# Side-chain changes in a minibinder for CopC

The target is the copper resistance protein CopC from an Anaerolineales bacterium.

Target sequence: MNKRQLLLIGLFILVLASRPVRPALAHADLVTASPAPGAILTESPAQVSLTFSESVANGTIDLFEADFSRVAGVEPAEAGAAEGLAANLPELPVGIYTVQWAVVSDDGHSVSGSYAFEVRAPAGGGLATWLYWGIGLAVLGALWLQLRRVRQREDRAYGL

Starting binder: DEELRERLEYFKEHLKLSQEQILYAYYNNDGNYANVILYMQDIYRAFRALFEKFKDSDAYDELKALKRYFVRFLRREFGDDDILRREIRRFE

Structure prediction before any mutation:
């Protein structure tokens, strides 16, 4: 190896040694969430489903409204995997919700987190549907009145 | 009253966990600020909702103190970061 290769290897080792070391591998990290952090939903989600970087136990999920009142009716659910945690949700009205979760990793370390999602009203679909039917009924009513006027003219013409 | 104090305790836990998550995301997020900003915005919206809800409550002064505490935390940790400084100003 030449002097330049030794310098490059030395700089590479120095960079690796100077990075902050975090014991992230000592406990479970949240990998995915449904609803996701910051998600904006147009339907009430049926479930909170969390996936972790390793197997977890004794997990809990709590849900809070925007004013941090606890949402009742959040019940444990089957997660389908050892790395998972899930809870069934009640019907959620429009609002911002905070998920607080806690688990125990395989090594016995407790891990907790908190994030929010939003439930919004669907964009205009229900109101637009009722307006469409309302307009349709108005059109049919107008056509019926015009047909009635034509029949009244025919009655006068033939035998009045 | 006791119900308002309970809600405040739930918010304090959310704030504590969010501080830990912000620090974790910043140091493991090698120049990607999306998660840091997401958690900061969640806290901003939570403060807005709580200030509106508790406007005439004894807890209002405690909420102001918690906001000052959180802003100090953000300035201490991220005051020299040009990108995050903009987000911190939203709490002012």
């Amino acid at each position: 190896m030449n002097k330049r290769q030794l310098l490059l290897i030395g700089l590479f080792i120095l960079v690796l040694a100077s990075r902050p070391v975090r014991p992230a591998l000592a406990h479970a990290d949240l990998v995915t969430a449904s609803p996701a952090p910051g998600a904006i939903l147009t339907e009430s989600p049926a479930q909170v489903s969390l996936t972790f970087s390793e197997s977890v136990a004794n997990g809990t999920i709590d849900l809070f409204e925007a004013d941090f009142s606890r949402v009742a009716g959040v019940e444990p659910a089957e997660a389908g995997a050892a790395e998972g945690l899930a809870a069934n949700l009640p019907e959620l009205p429009v609002g911002i919700y905070t998920v607080q979760w806690a688990v125990v990793s395989d090594d016995g370390h407790s891990v907790s987190g908190s994030y929010a999602f939003e439930v919004r009203a669907p964009a205009g679909g229900g109101l637009a549907t009722w307006l469409y039917w309302g307009i349709g009924l108005a059109v049919l009513g107008a056509l019926w009145l015009q047909l009635r006027r034509v029949r009244q003219r025919e009655d006068r013409a033939y035998g009045l | 009253d006791e119900e308002l104090r309970e809600r405040l305790e739930y918010f304090k836990e959310h704030l504590k966990l969010s501080q830990e998550q912000i620090l974790y995301a910043y140091y493991n997020n090698d120049g990607n600020y999306a998660n840091v900003i997401l958690y900061m915005q969640d806290i901003y919206r939570a403060f807005r909702a709580l200030f509106e809800k508790f406007k005439d409550s004894d807890a209002y002064d405690e909420l102001k103190a918690l906001k000052r505490y959180f802003v100090r935390f953000l300035r201490r940790e991220f005051g020299d970061d040009d990108i995050l400084r903009r987000e911190i100003r939203r709490f002012e």

All structures and binding outcomes here are computed predictions, with no affinity measurements behind them.

## Variant 1

Q: Is R7K/H14M/Y27F predicted to compromise recognition of the target?

A: Yes, severely, and no reliable pose emerges. In the starting binder's first helix, R7 forms a salt bridge with target D67, H14 hydrogen-bonds to target S114, and Y27 makes no lasting contact. Methionine cannot reproduce histidine's bond, but the three changes cannot be judged separately.

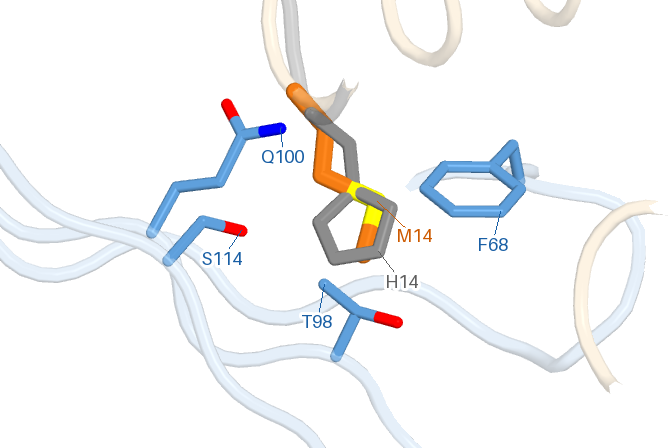
H14M, overlaid on the earlier pose near target F68, T98 and S114, with the old side chain gray, the new one orange and target residues blue. Only one of the repeated predictions is pictured each time, with dashes for its possible hydrogen bonds; the text counts only contacts that most of the models share.

## Variant 2

Q: H14F: good idea or bad idea for predicted binding?

A: Bad idea; modelled binding drops. Phenylalanine keeps histidine's packing against target F68, T98 and S114 but cannot hydrogen-bond to S114. Binder Y10 also loses its backbone bond to target Q100. The site seems to need a polar ring.

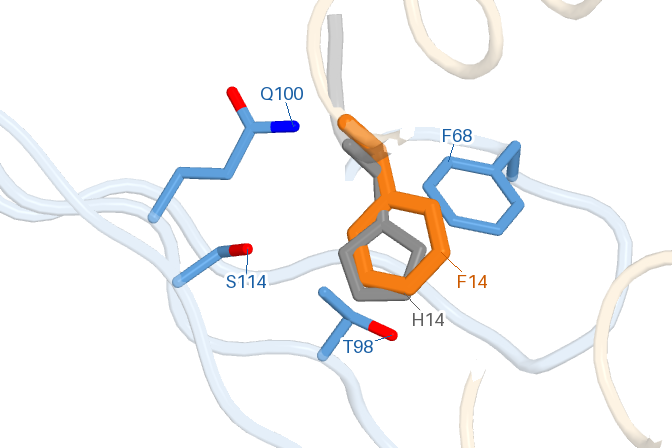
H14F beside target F68, T98, Q100 and S114.

## Variant 3

Q: Is R45K predicted to strengthen or weaken binding?

A: Neither; predicted binding stays about the same. In helix 2, arginine only grazes target I96 and E118. Lysine keeps the charge and rests against I96, while binder D42 gains a hydrogen bond to the backbone of target A116. These gains bring no clear benefit, so the starting design remains the current lead.

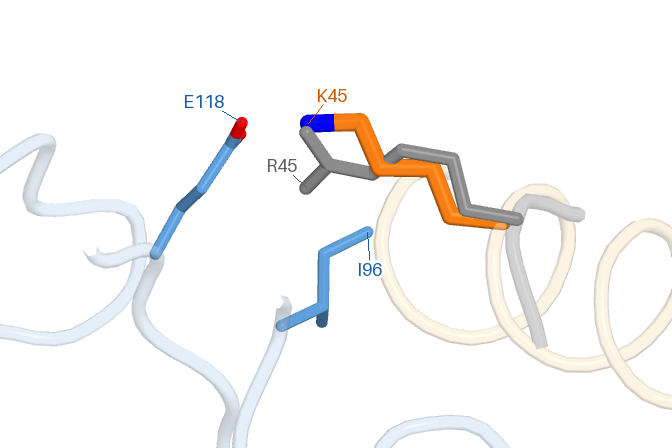
R45K beside target I96 and E118.

## Variant 4

Q: Is modelled binding impaired by Y10Q/D42Y/A46M?

A: No, it's preserved, and the current lead stays. Binder Q10 gives up tyrosine's contact with target R70 but still touches F64 and F68. The larger Y42 spreads from target A116 onto neighbours including I96 and F117, and M46 keeps alanine's contact with F68. Elsewhere, salt bridges form while binder Y24 and L38 lose contacts, so gains and losses may cancel.

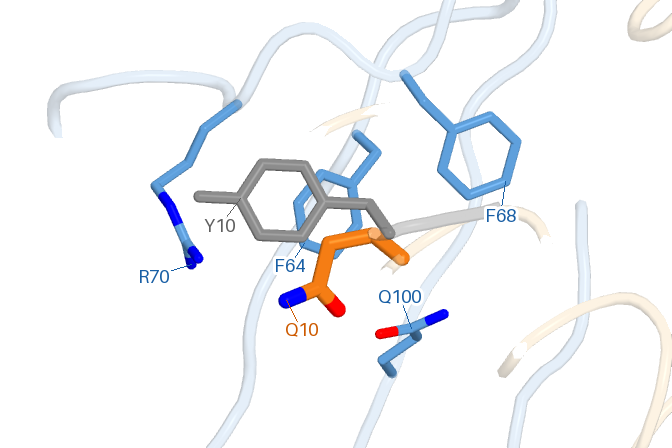
Y10Q beside target F64, F68, R70 and Q100.

## Variant 5

Q: How does Q21S/Y24R/K53N fare in prediction against the current lead?

A: It fares worse, and the pose shifts. Binder Q21 reaches the backbone of target S114 with a hydrogen bond, whereas the shorter serine scarcely brushes it. R24 loses tyrosine's bond to target D29, and neutral N53 touches target D67 without lysine's salt bridge. Any of these losses could contribute.

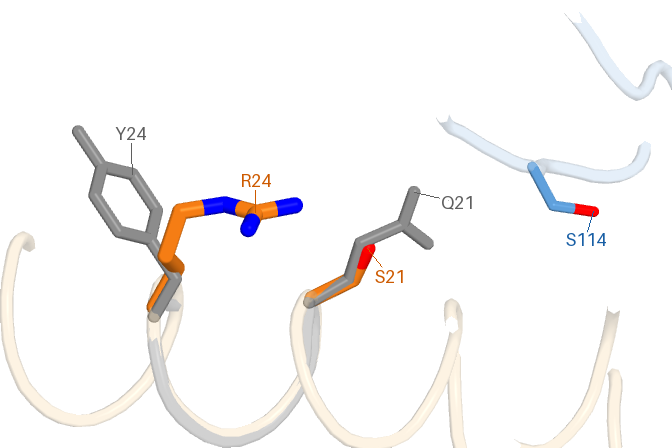
Q21S and Y24R near target S114, with the old binder overlaid on the new pose.

## Variant 6

Q: Would L38G be expected to bind more weakly than the current lead, or more strongly?

A: Much more weakly, most likely. Leucine in helix 2 rests on P37 in a target loop. Glycine loses that contact, although binder Y39 now touches the proline. Glycine also favors helices poorly, so both lost packing and a looser helix are plausible causes.

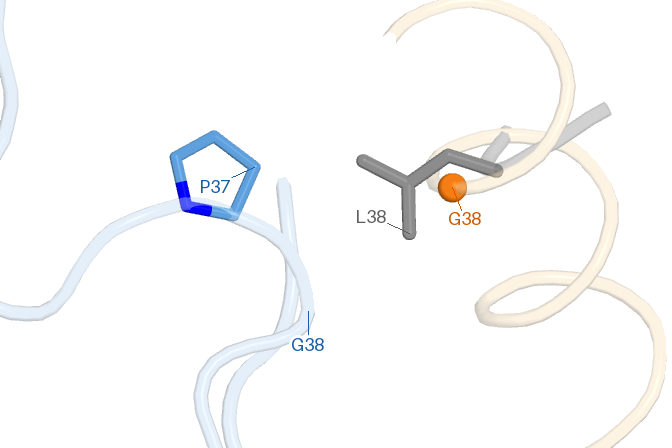
L38G beside target P37 and G38.

## Variant 7

Q: Does Q21A/A49V/L50Q compromise predicted recognition?

A: Yes, badly; the binder has no dependable placement. Alanine removes binder Q21's bond to the target S114 backbone, valine adds bulk beside target A66, and glutamine puts a polar group where binder L50 meets target D67 and F68. This variant alone cannot apportion the damage.

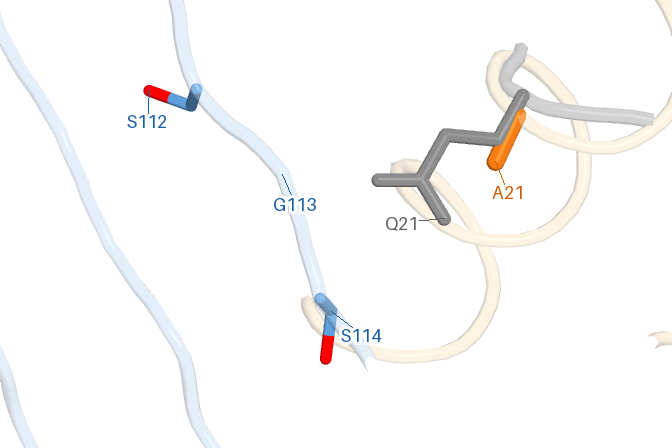
Q21A, overlaid on the earlier pose near target S112, G113 and S114.

## Variant 8

Q: A49V on its own: good idea or bad idea?

A: Good idea; predicted affinity rises, and this becomes the current lead. Alanine in helix 2 touches only target A66, while valine also reaches D67, probably filling spare room against that loop. This points to Q21A, L50Q or their combination as the trouble in variant 7.

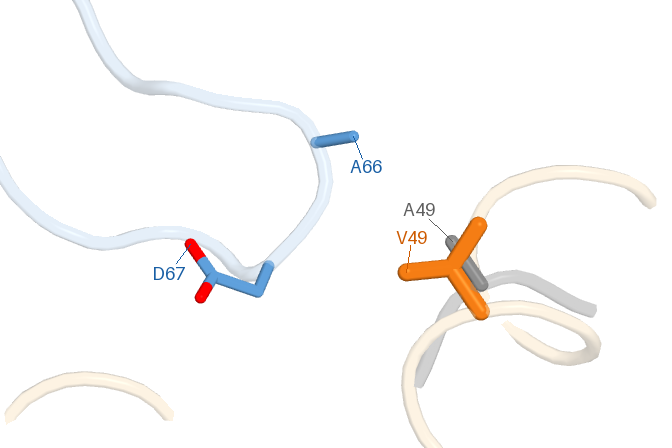
A49V beside target A66 and D67.

## Variant 9

Q: Is Y10F/F11I/K53W predicted to strengthen or weaken binding?

A: Predicted to weaken it greatly, with no trustworthy pose. Binder position 10 loses the hydroxyl that can bond to target R70, position 11 loses its aromatic ring against target F68, and bulky tryptophan replaces the lysine beside target D67. Their individual effects are unresolved.

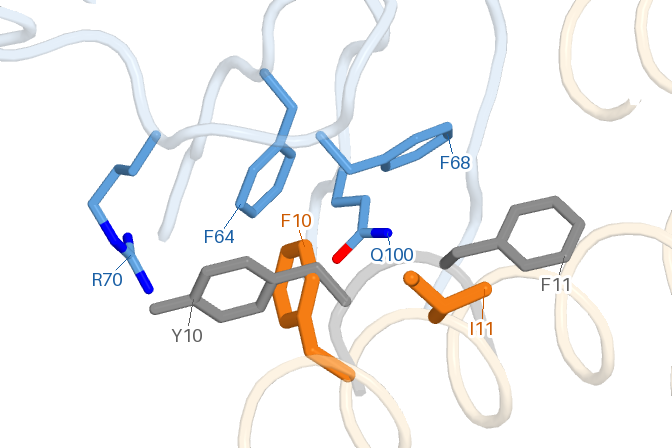
Y10F and F11I, overlaid on the earlier pose near target F64, F68, R70 and Q100.

## Variant 10

Q: Is computed binding impaired by V49K?

A: Yes, heavily, and the model finds no convincing pose. Valine fits against target A66 and D67. Lysine might seem a natural partner for the aspartate, but a long, charged chain probably fits poorly in a space that suits alanine or valine.

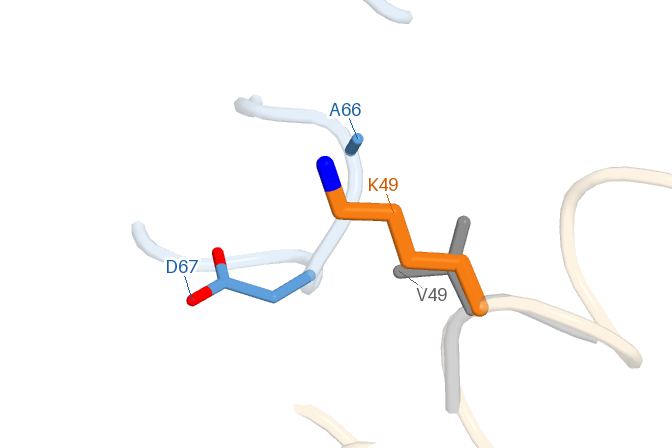
V49K, overlaid on the earlier pose near target A66 and D67.

## Variant 11

Q: How does R7N/Y10N/Q19M compare with the current lead in prediction?

A: It fares better and becomes the current lead. Binder N7 trades arginine's salt bridge with target D67 for a hydrogen bond to that residue's backbone. N10 gives up tyrosine's contact with target R70 and bonds to the F68 backbone, still touching F64. Position 19 makes no lasting contact either way. Short amides may suit this loop's backbone, though no change is tested alone.

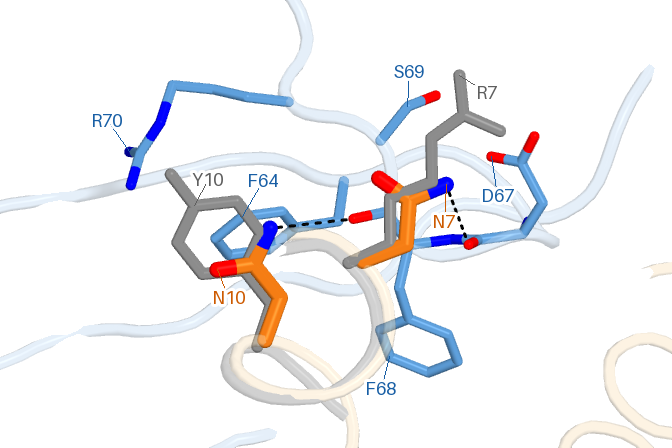
R7N and Y10N beside target F64, D67, F68, S69 and R70.

## Variant 12

Q: Would F11V/Q21V/V49A be expected to bind more weakly or more strongly?

A: Far more weakly, most likely, with no credible pose. The changes remove the binder's ring against target F68, its amide bonded to the target S114 backbone, and the valine that helped in variant 8. The losses may compound.

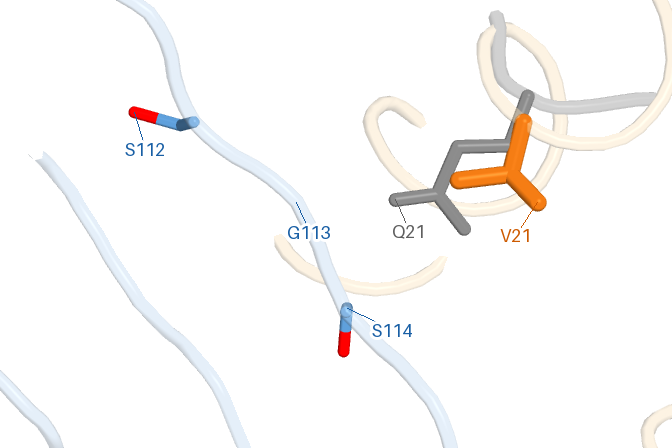
Q21V, overlaid on the earlier pose near target S112, G113 and S114.

## Variant 13

Q: Does L17A compromise modelled recognition?

A: Yes, recognition is compromised. Leucine in helix 1 lies across target S112, G113 and S114, while alanine reaches only G113. Binder N10 also loses its backbone bond to target Q100. This strand of small residues seems to need a sizeable side chain to cover it.

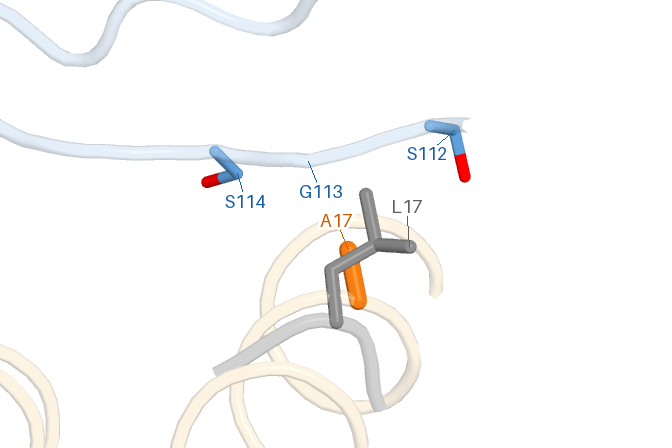
L17A beside target S112, G113 and S114.

## Variant 14

Q: A46R: good idea or bad idea for predicted binding?

A: Bad idea; it drops. Alanine in helix 2 simply touches target F68. Arginine adds packing and hydrogen-bonds to target T98 and the E65 and A66 backbone, but binder V49 loses contact with target D67. Since methionine is tolerated here among the changes in variant 4, burying a charge may be the cost, more than size alone.

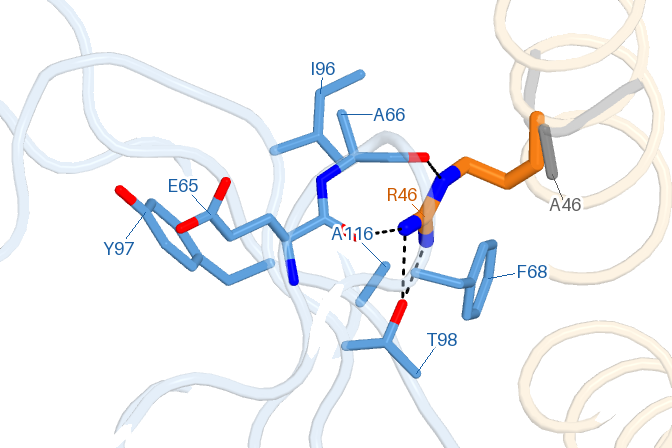
A46R among target E65, A66, F68, I96 and T98.

## Variant 15

Q: Is A59L predicted to strengthen or weaken binding?

A: Neither; it stays about the same, and the change is not kept. This helix 3 position makes no persistent target contact as alanine or leucine, which probably explains the indifference.

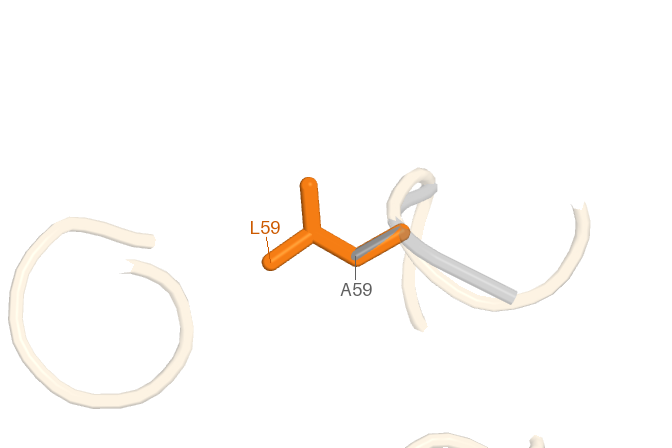
A59L, with no target residue close enough to draw.

## Variant 16

Q: Is predicted binding impaired by L38R/Y44H/R89E?

A: No, it's preserved, and the current lead stays. Binder R38 still touches target P37, though it loses leucine's contact with G38, and binder H14 loses packing on target S114. Positions 44 and 89 make no stable target contact before or after. Arginine's long carbon chain may supply what glycine could not.

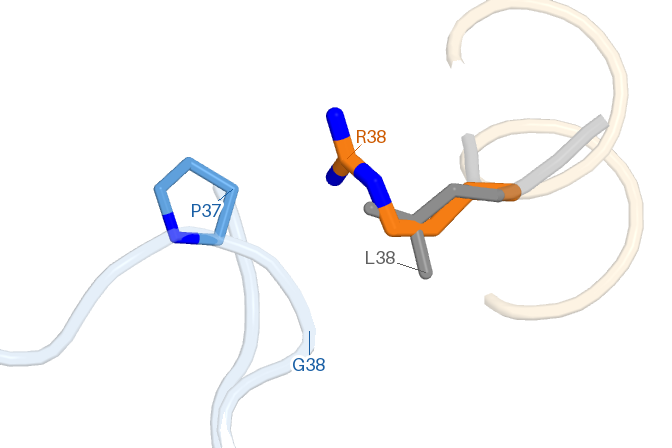
L38R beside target P37 and G38.

## Variant 17

Q: How does L4E fare in prediction against the current lead?

A: About equally, so it is not carried forward. Neither side chain, early in helix 1, holds a contact with the target. The pose shifts, which the contacts do not explain.

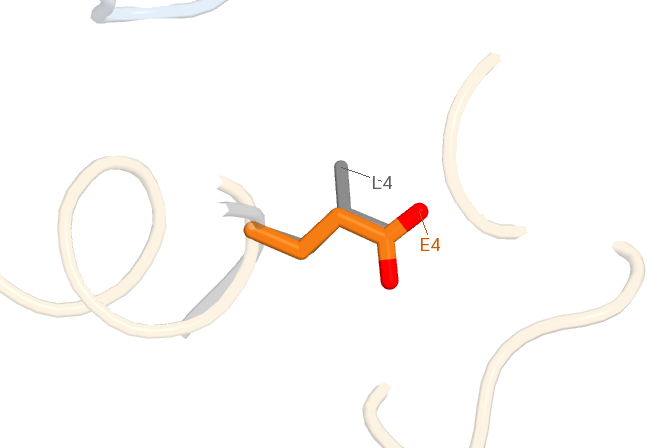
L4E, with no target residue close enough to draw.

## The resulting design

The best design overall is variant 11, carrying R7N/Y10N/Q19M/A49V. It is predicted to bind better than the start, with a confidently modelled interface.

Final binder: DEELRENLENFKEHLKLSMEQILYAYYNNDGNYANVILYMQDIYRAFRVLFEKFKDSDAYDELKALKRYFVRFLRREFGDDDILRREIRRFE

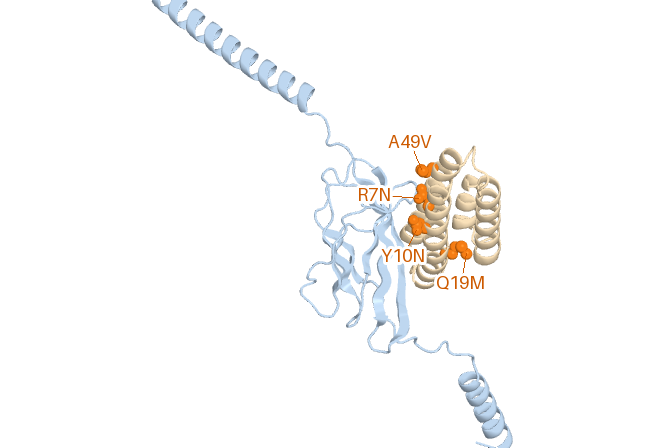
The whole final complex, with the target pale blue, the binder pale orange and side chains that differ from the start as orange spheres.

## What this target wants from a binder

The predictions favor a binder that surrounds target F68 and its loop while covering the S112–S114 strand. Binder F11, H14, A46 and L50 pack around F68. N7 and N10 bond to the loop's backbone, though their benefit is seen only together with Q19M. Compact, hydrophobic V49 fits against target A66 and D67, with binder K53 supplying a salt bridge.

Along the strand, the predictions favor histidine's polar ring at binder position 14 and leucine's bulk at 17. Q21 also looks worth keeping, as do F11, L50 and K53, although these are replaced only alongside other changes. Position 38 appears to need a side chain that reaches target P37.

The models argue against phenylalanine at binder position 14, alanine at 17, glycine at 38, arginine at 46 and lysine at 49. Extra contacts alone do not ensure better predicted binding, and the single changes away from the interface make little difference.